Substitutions in a minibinder against a germin-like protein

The binder covers a largely hydrophobic patch of beta strands on a germin-like protein from Vitis, including an exposed strand edge and a neighboring loop, with a few charged side chains around it. The binder is a miniprotein of 81 residues. All structures and binding outcomes here are computed, not measured, and these predictions may be mistaken.

Target sequence: MAQANIAPSGVVPTHTHPGSLEIILIAKGSVTVGLISSNNTVYLKTLKDEVIMVFPRGLLHFHVNTDRTQTLFWVIFCSSNLDLQILNNALFGNNLPSELIENTTFLDDDEVKRLKALLGGSG

Starting binder sequence: EDFVVLNVRPRRDEDGNLVLDFYDPDDPDRRVARLIILPREGNIMRLEVAGDSPAMRLLVEAFREFAEAQGFRFVVERLDQ

A model of the two together, with the target as the first chain:
């Protein structure tokens, strides 16, 4: 179990937990959560204090503090082992060859190289 | 889709055990679940749920995994059967 504080305009980038359900509890403030379902449907919800949300295993999601105040929430991963894949790191923060990223995402070469420079990737 | 959002109201019972009452956000007087944490009675987490909807199944799955990861025995009860 972990505590998270998100400043105004703060972001938890798009990520997934392949092996774990996730429970969040909003303790103070609010947070906008985005979840992309397996049917590629976007769910956006603004969660306020005294709200719990349960995220299914393996789905892409993110959190954004769209309010002007700091948000405090608790995160509970339901597995004893935390698995975490952050989308930007998975694509641009390792040695996955740029040509393969371009071919599988349709991104331009200059954007892939820019993001790799920003996120520490190679290839 | 396959996620759950609930209003939660934490409290302590007469014995000091943590109880979480879960309410439907669209019907805030309707309690749909309750989690009771009983550490001094053999490390039990008891979840009471209203029905067998996909939302309640996800809630059960999440708290079962959480309880087992914490070394608690997990018990689920349905309230409207």
């Amino acid at each position: 179990m972990a505590q998270a504080n998100i400043a105004p305009s703060g972001v938890v980038p798009t990520h997934t937990h392949p092996g774990s359900l996730e429970i969040i509890l909003i303790a103070k403030g609010s947070v906008t959560v985005g979840l992309i379902s397996s049917n590629n449907t976007v769910y956006l919800k603004t969660l306020k204090d005294e709200v719990i949300m349960v995220f299914p295993r393996g789905l892409l999601h993110f959190h954004v503090n769209t309010d002007r105040t700091q948000t405090l929430f608790w995160v509970i991963f339901c597995s004893s082992n935390l698995d975490l894949q952050i989308l930007n790191n998975a694509l641009f923060g390792n040695n996955l060859p740029s040509e393969l990223i371009e071919n599988t995402t349709f991104l331009d070469d200059d954007e892939v190289k820019r993001l790799k420079a920003l996120l520490g990737g190679s290839g | 889709e396959d996620f759950v959002v609930l209003n939660v109201r934490p409290r302590r019972d007469e014995d000091g055990n943590l109880v979480l009452d879960f309410y439907d956000p669209d019907d805030p007087d309707r309690r749909v679940a309750r989690l009771i944490i009983l550490p001094r009675e053999g490390n039990i987490m008891r979840l009471e749920v209203a029905g067998d909807s996909p939302a309640m199944r996800l809630l059960v799955e999440a708290f079962r995994e959480f309880a087992e990861a914490q070394g608690f025995r997990f018990v689920v009860e349905r309230l409207d059967q």

In the starting model, the binder's first strand pairs with the target's strand edge: binder V4, L6 and V8 form backbone hydrogen bonds with target V54, I52 and E50, respectively. Binder F3 rests among target L35, Y43, K45 and M53. The binder's first helix lies across target L21, I23, I76 and C78, and its E61 and E65 form salt bridges with target R57. Each mutant is made from, and compared with, the reference, which is the design predicted to be best so far. All substitutions are in the binder.

1. V4->S + L6->I is strongly disfavored by the calculation. In the reference, both positions hydrogen-bond to the target strand, and V4 also packs against target V54. The mutant cannot be placed reliably on the target, so its contacts are unknown. Serine is less hydrophobic than valine and less inclined to form a strand, which may undermine the pairing, but its effect cannot be separated from that of the isoleucine.

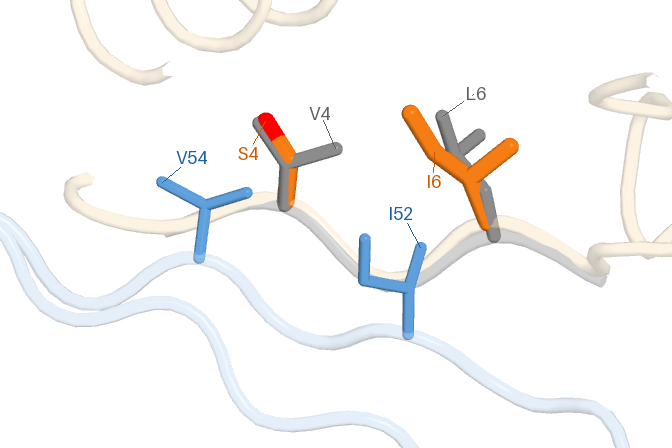
V4->S + L6->I beside target I52 and V54, with old side chains in gray, new ones in orange and target residues in blue. Dashes in these pictures mark polar contacts in a single prediction; the text follows the consensus of the predictions, so the two can differ.

2. For V4->L + N7->D, the predicted effect is negative. Leucine keeps the backbone bond and packing with target V54, and aspartate, like asparagine, only grazes target E50 and V51. Binder E1 loses its contact with target Y43. Leucine may suit the strand less well than beta-branched valine, or aspartate may be repelled by target E50.

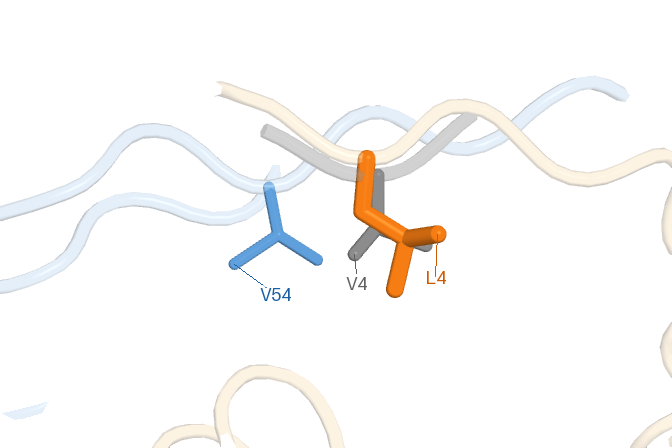
V4->L beside target V54.

3. E61->A + F66->L leaves the prediction essentially unchanged, and the reference stands. Alanine gives up the salt bridge to target R57 and most of the contact with target L21, which binder E65 now touches. Leucine preserves the packing against target I76 and C78 and adds a backbone hydrogen bond to the latter. Either the lost salt bridge matters little or the gains offset it.

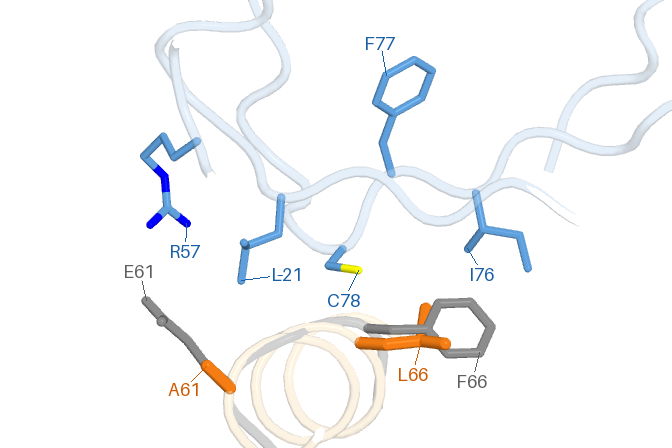
E61->A + F66->L with target L21, R57, I76, F77 and C78.

4. The calculation is indifferent to E65->D, which is not kept. The shorter acid still pairs with target R57 and lies against target C78, although binder L58 slips off target P56. Side-chain length does not appear critical for these two contacts of position 65.

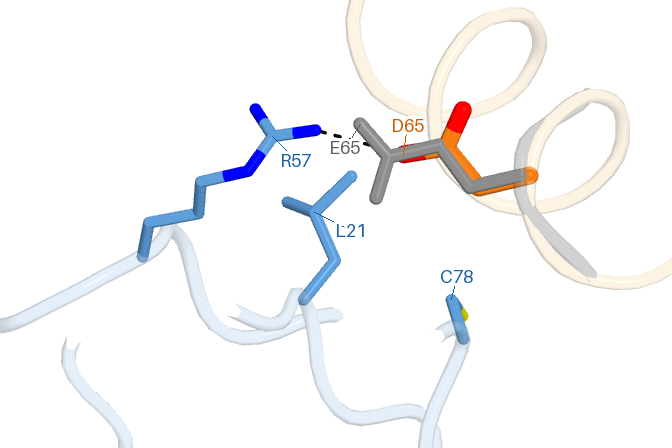
E65->D with target L21, R57 and C78.

5. V4->W is disfavored by the calculation. Valine both packs against target V54 and hydrogen-bonds to its backbone, whereas tryptophan does neither and only skims target I52, M53 and V54. Binder V5 gains a contact with target K45, and binder E1 loses target Y43. The large indole probably keeps the two strands from closing at this point, so a bigger side chain yields less contact.

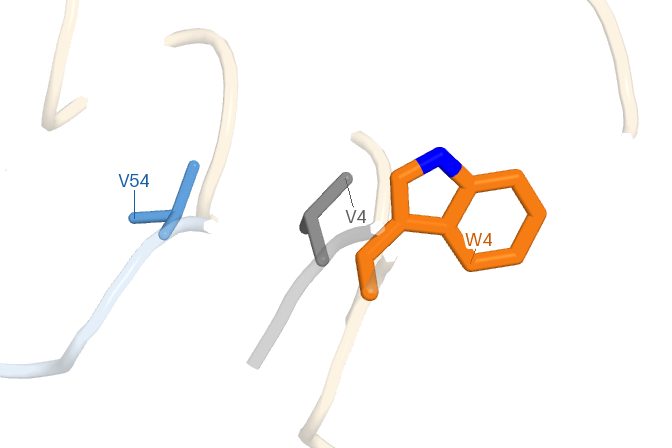
V4->W beside target V54.

6. E61->F has a negative predicted effect. Phenylalanine still lies against target L21 but cannot pair with target R57, and the salt bridge from binder E65 disappears as well. Mutant 3 tolerates the loss of the bridge from position 61, so the cost here may come from leaving the arginine with no acidic partner, or from fitting a bulky ring beside it.

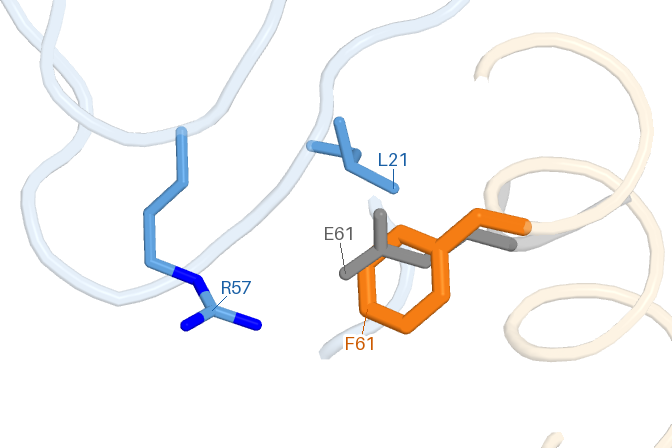
E61->F with target L21 and R57.

7. E61->P gives a mutant that the calculation disfavors. The salt bridge to target R57 is lost, contact with target L21 becomes marginal, and binder E1 leaves target Y43. Mutant 3 has these same losses without a net penalty, though it carries a second substitution. A likely difference is that proline, lacking an amide hydrogen, disturbs the helix in which it sits.

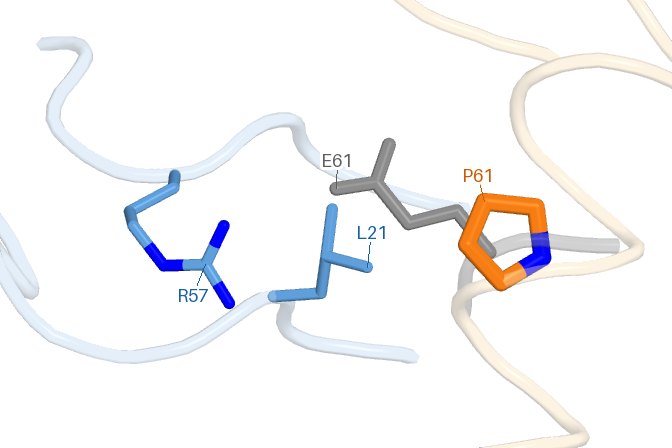
E61->P with target L21 and R57.

8. With L6->A + L58->M, the predicted effect is negative. Alanine keeps the backbone bond to target I52, and methionine covers target V54 and P56 as leucine does. The losses lie elsewhere: binder E1, V5 and V8 no longer pack against target Y43, L47 and E50, respectively. This suggests a shift in how the first strand is seated, which either substitution could cause.

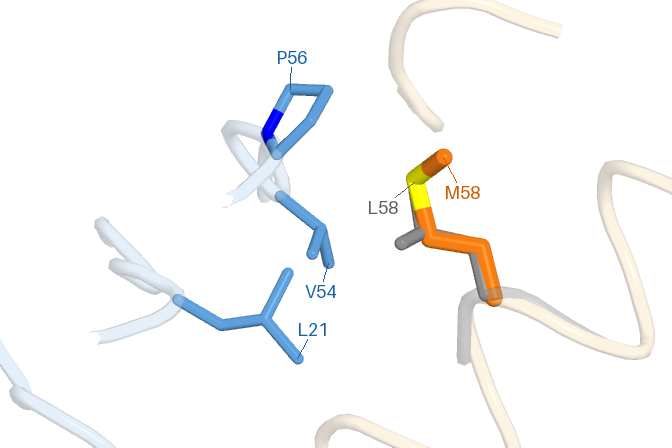
L58->M with target L21, V54 and P56.

9. D2->L makes no clear difference to the prediction and is not adopted. Both side chains, in the binder's N-terminal loop, merely brush target P56, while the mutant loses the contacts of binder E1 with target Y43 and binder L58 with target P56. Added hydrophobicity seems to bring little when the side chain finds no surface to rest on.

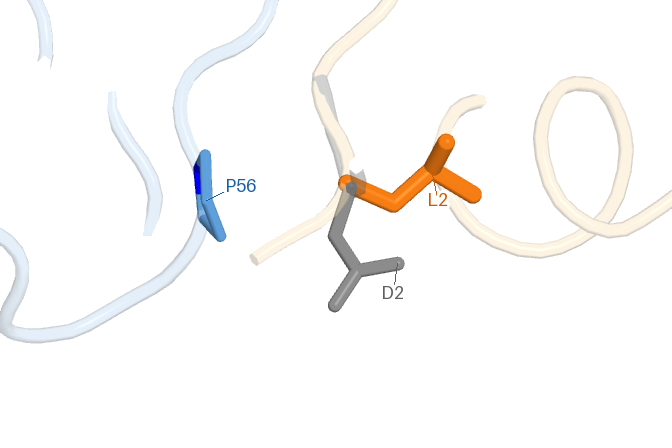
D2->L beside target P56.

10. V5->I is favored by the calculation, and this mutant becomes the reference. Valine in the first strand contacts target L47 and M53; isoleucine holds both and also reaches target K45. It retains the beta branching that suits a strand, and its extra carbon plausibly covers part of the lysine's aliphatic stem.

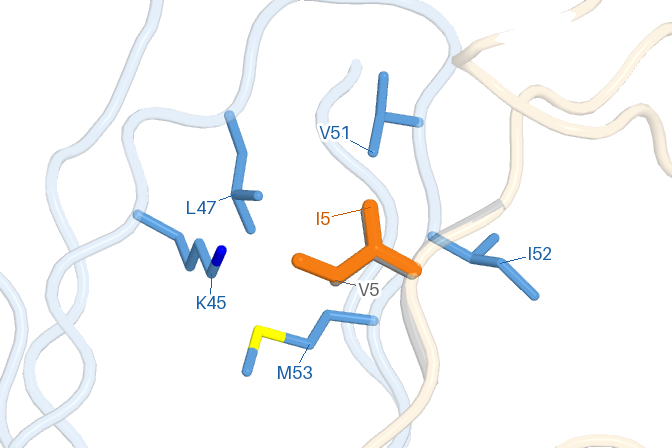
V5->I with target K45, L47, V51, I52 and M53.

11. The predicted effect of N43->R is neutral, so the reference is retained. This position lies in the binder's fourth strand, and neither side chain makes a lasting contact with the target. The new charge presumably has no partner within reach.

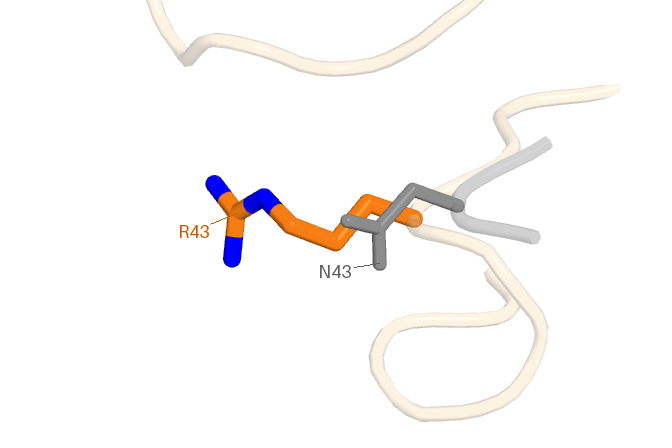
N43->R, with no target residue near enough to be shown.

12. N7->R + E65->L has a positive predicted effect, and both substitutions pass into the reference. Where asparagine hardly reaches target E50, arginine forms a salt bridge with it. In the helix, leucine gives up a bridge to target R57 but stays against target C78, and binder L58 gains a contact with target L21. Binder E61 remains to partner target R57. The benefit could come from the new charge pair, from a nonpolar neighbor for the cysteine, or from both.

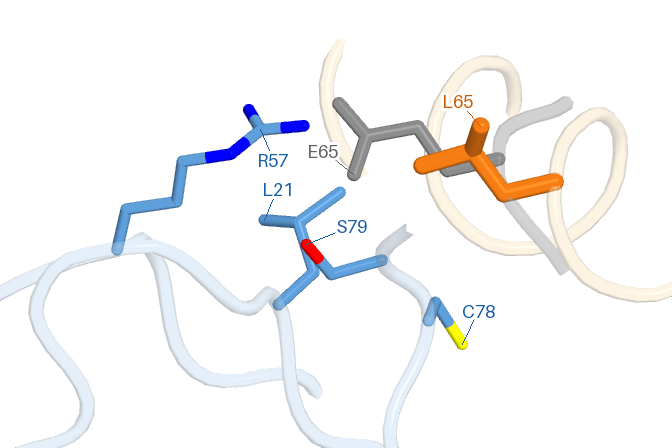
E65->L with target L21, R57, C78 and S79.

13. L58->S carries a large predicted penalty. From its place in the helix, leucine spans target L21, V54 and P56, whereas serine makes only glancing contact with target V54. A small polar side chain probably leaves this hydrophobic cluster uncovered, right beside the paired strands. Since it is the only substitution, the loss can be assigned to position 58.

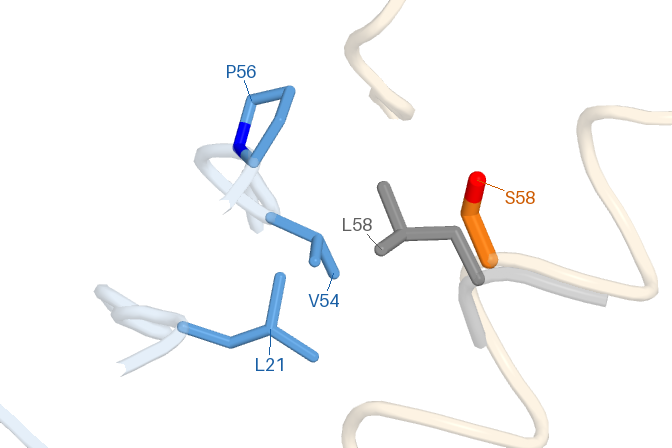
L58->S with target L21, V54 and P56.

14. E1->N is neither favored nor disfavored by the calculation, and it is not carried forward. In the current reference, the terminal glutamate leans on target S37 and Y43. Asparagine has no stable contact, and binder L58 loses target L21. These particular contacts therefore appear to contribute little.

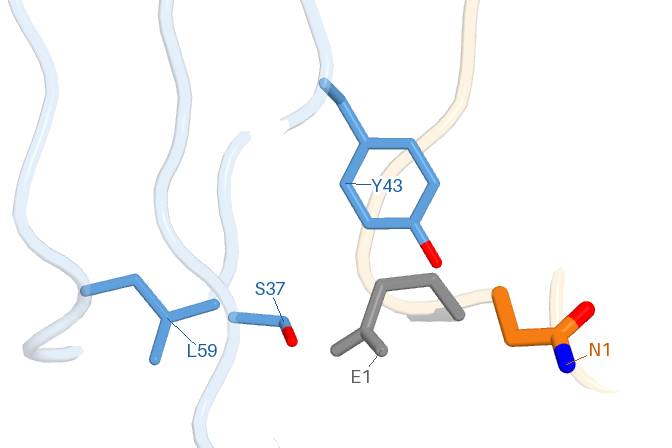
E1->N with target S37, Y43 and L59.

15. With F3->Y + F63->Y, the mutant is disfavored by the calculation. Tyrosine at position 3 keeps the contacts with target L35, Y43, K45 and M53 and adds a hydrogen bond to the lysine. Tyrosine at position 63 stays on target I23. Binder L58 loses target L21, but mutant 14 tolerates that, so the contacts do not explain the result. One possibility is that burying either hydroxyl costs more than the new bond returns.

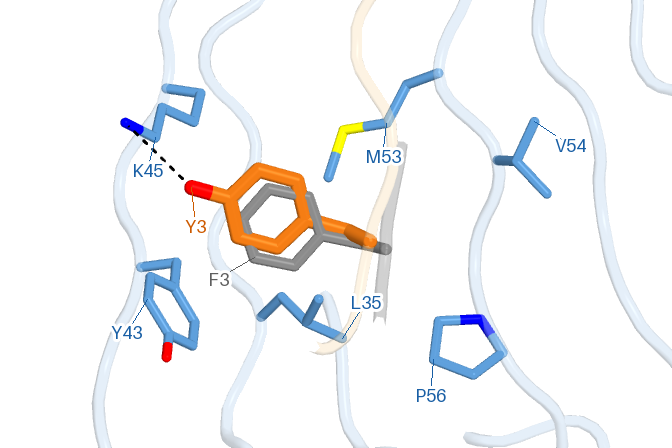
F3->Y with target L35, Y43, K45 and M53 among its neighbors.

16. For I5->P, the predicted effect is strongly negative. Proline touches target K45 and L47 but no longer M53, and the adjacent binder V4 loses its backbone bond to target V54. Binder F3 trades target K45 for S37, which binder E1 leaves, and binder A62 meets target V54. Proline's constrained backbone fits poorly in a strand and probably distorts the pairing along with the surrounding packing.

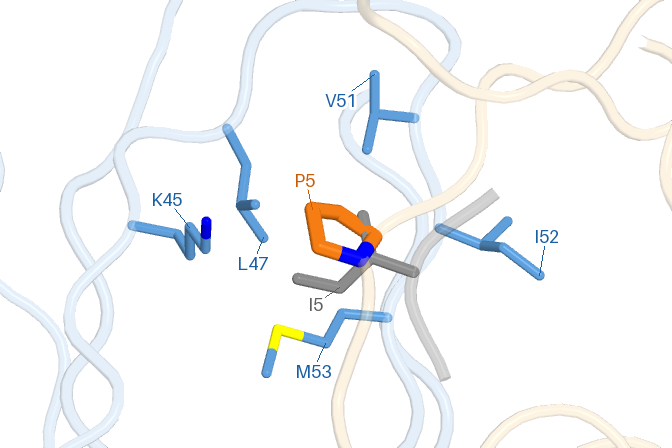
I5->P with target K45, L47, V51, I52 and M53.

17. D2->P is favored by the calculation and joins the reference. Aspartate, which in this background rests on target P56, gives way to a ring that packs against target Y43 and L59. Binder E1 leaves target S37 and gains a salt bridge with target K45, while binder L58 loses target L21. Leucine brings no such gain in mutant 9, albeit in an earlier background, so proline's shape and rigidity may matter more than its hydrophobicity. In a loop, that rigidity can hold neighboring residues in position.

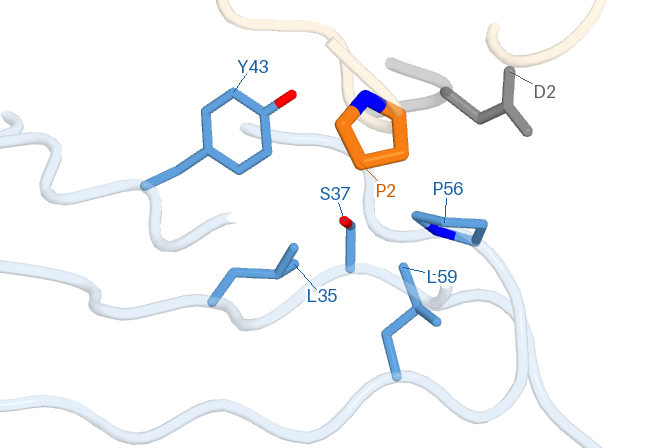
D2->P with target L35, S37, Y43, P56 and L59.

18. E1->V + L59->F has a negative predicted effect. Valine stays against target Y43 but cannot form the salt bridge with target K45. In the binder's helix, L59 scarcely reaches target I52 and V54, whereas phenylalanine packs against target I52. The lost charge pair may outweigh this new contact, or the ring may crowd the binder's own core; the double mutant does not distinguish the two.

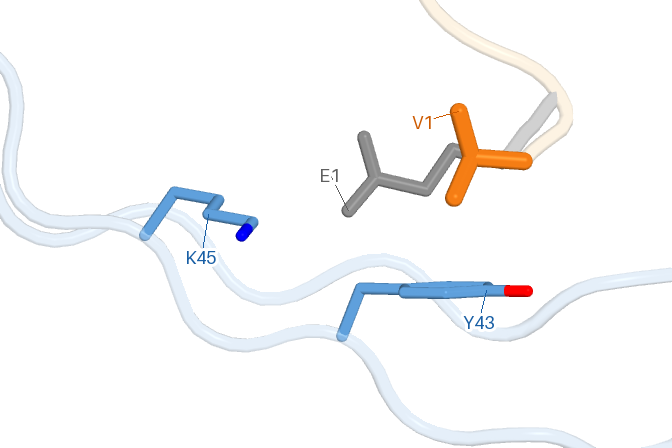
E1->V with target Y43 and K45.

The best design overall is mutant 17, which carries D2->P + V5->I + N7->R + E65->L. The calculation strongly favors it over the starting design and models its interface with confidence.

Final binder sequence: EPFVILRVRPRRDEDGNLVLDFYDPDDPDRRVARLIILPREGNIMRLEVAGDSPAMRLLVEAFRLFAEAQGFRFVVERLDQ

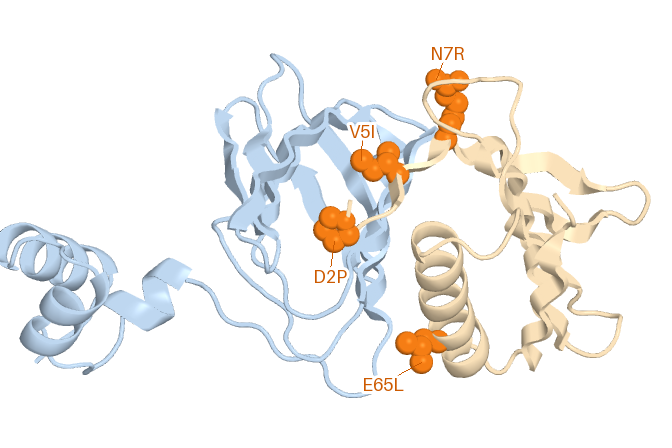
The final complex, with the target in pale blue, the binder in pale orange and the side chains that differ from the start as orange spheres.

Against this target, the predictions favor a binder that extends the sheet through backbone bonds from positions 4, 6 and 8 to target V54, I52 and E50. Along that strand they favor a compact valine at position 4 and isoleucine at position 5, the latter facing target K45, L47 and M53. In the preceding loop, proline is preferred at position 2, next to a phenylalanine at position 3 that covers target L35, Y43 and M53. Glutamate at position 1 may help once it can reach target K45.

On the helix, the predictions favor leucine at position 58 over target V54 and P56. The best design also keeps nonpolar side chains at positions 62, 63 and 66 over target I23 and I76, and an acid at position 61 for target R57. Arginine at position 7 and leucine at position 65 are favored as a pair, although the arginine's salt bridge to target E50 does not persist in the final model. The predictions argue against proline at position 5 in the strand or 61 in the helix, large aromatic rings at positions 4 and 61, a small polar residue at position 58, and tyrosines together at positions 3 and 63.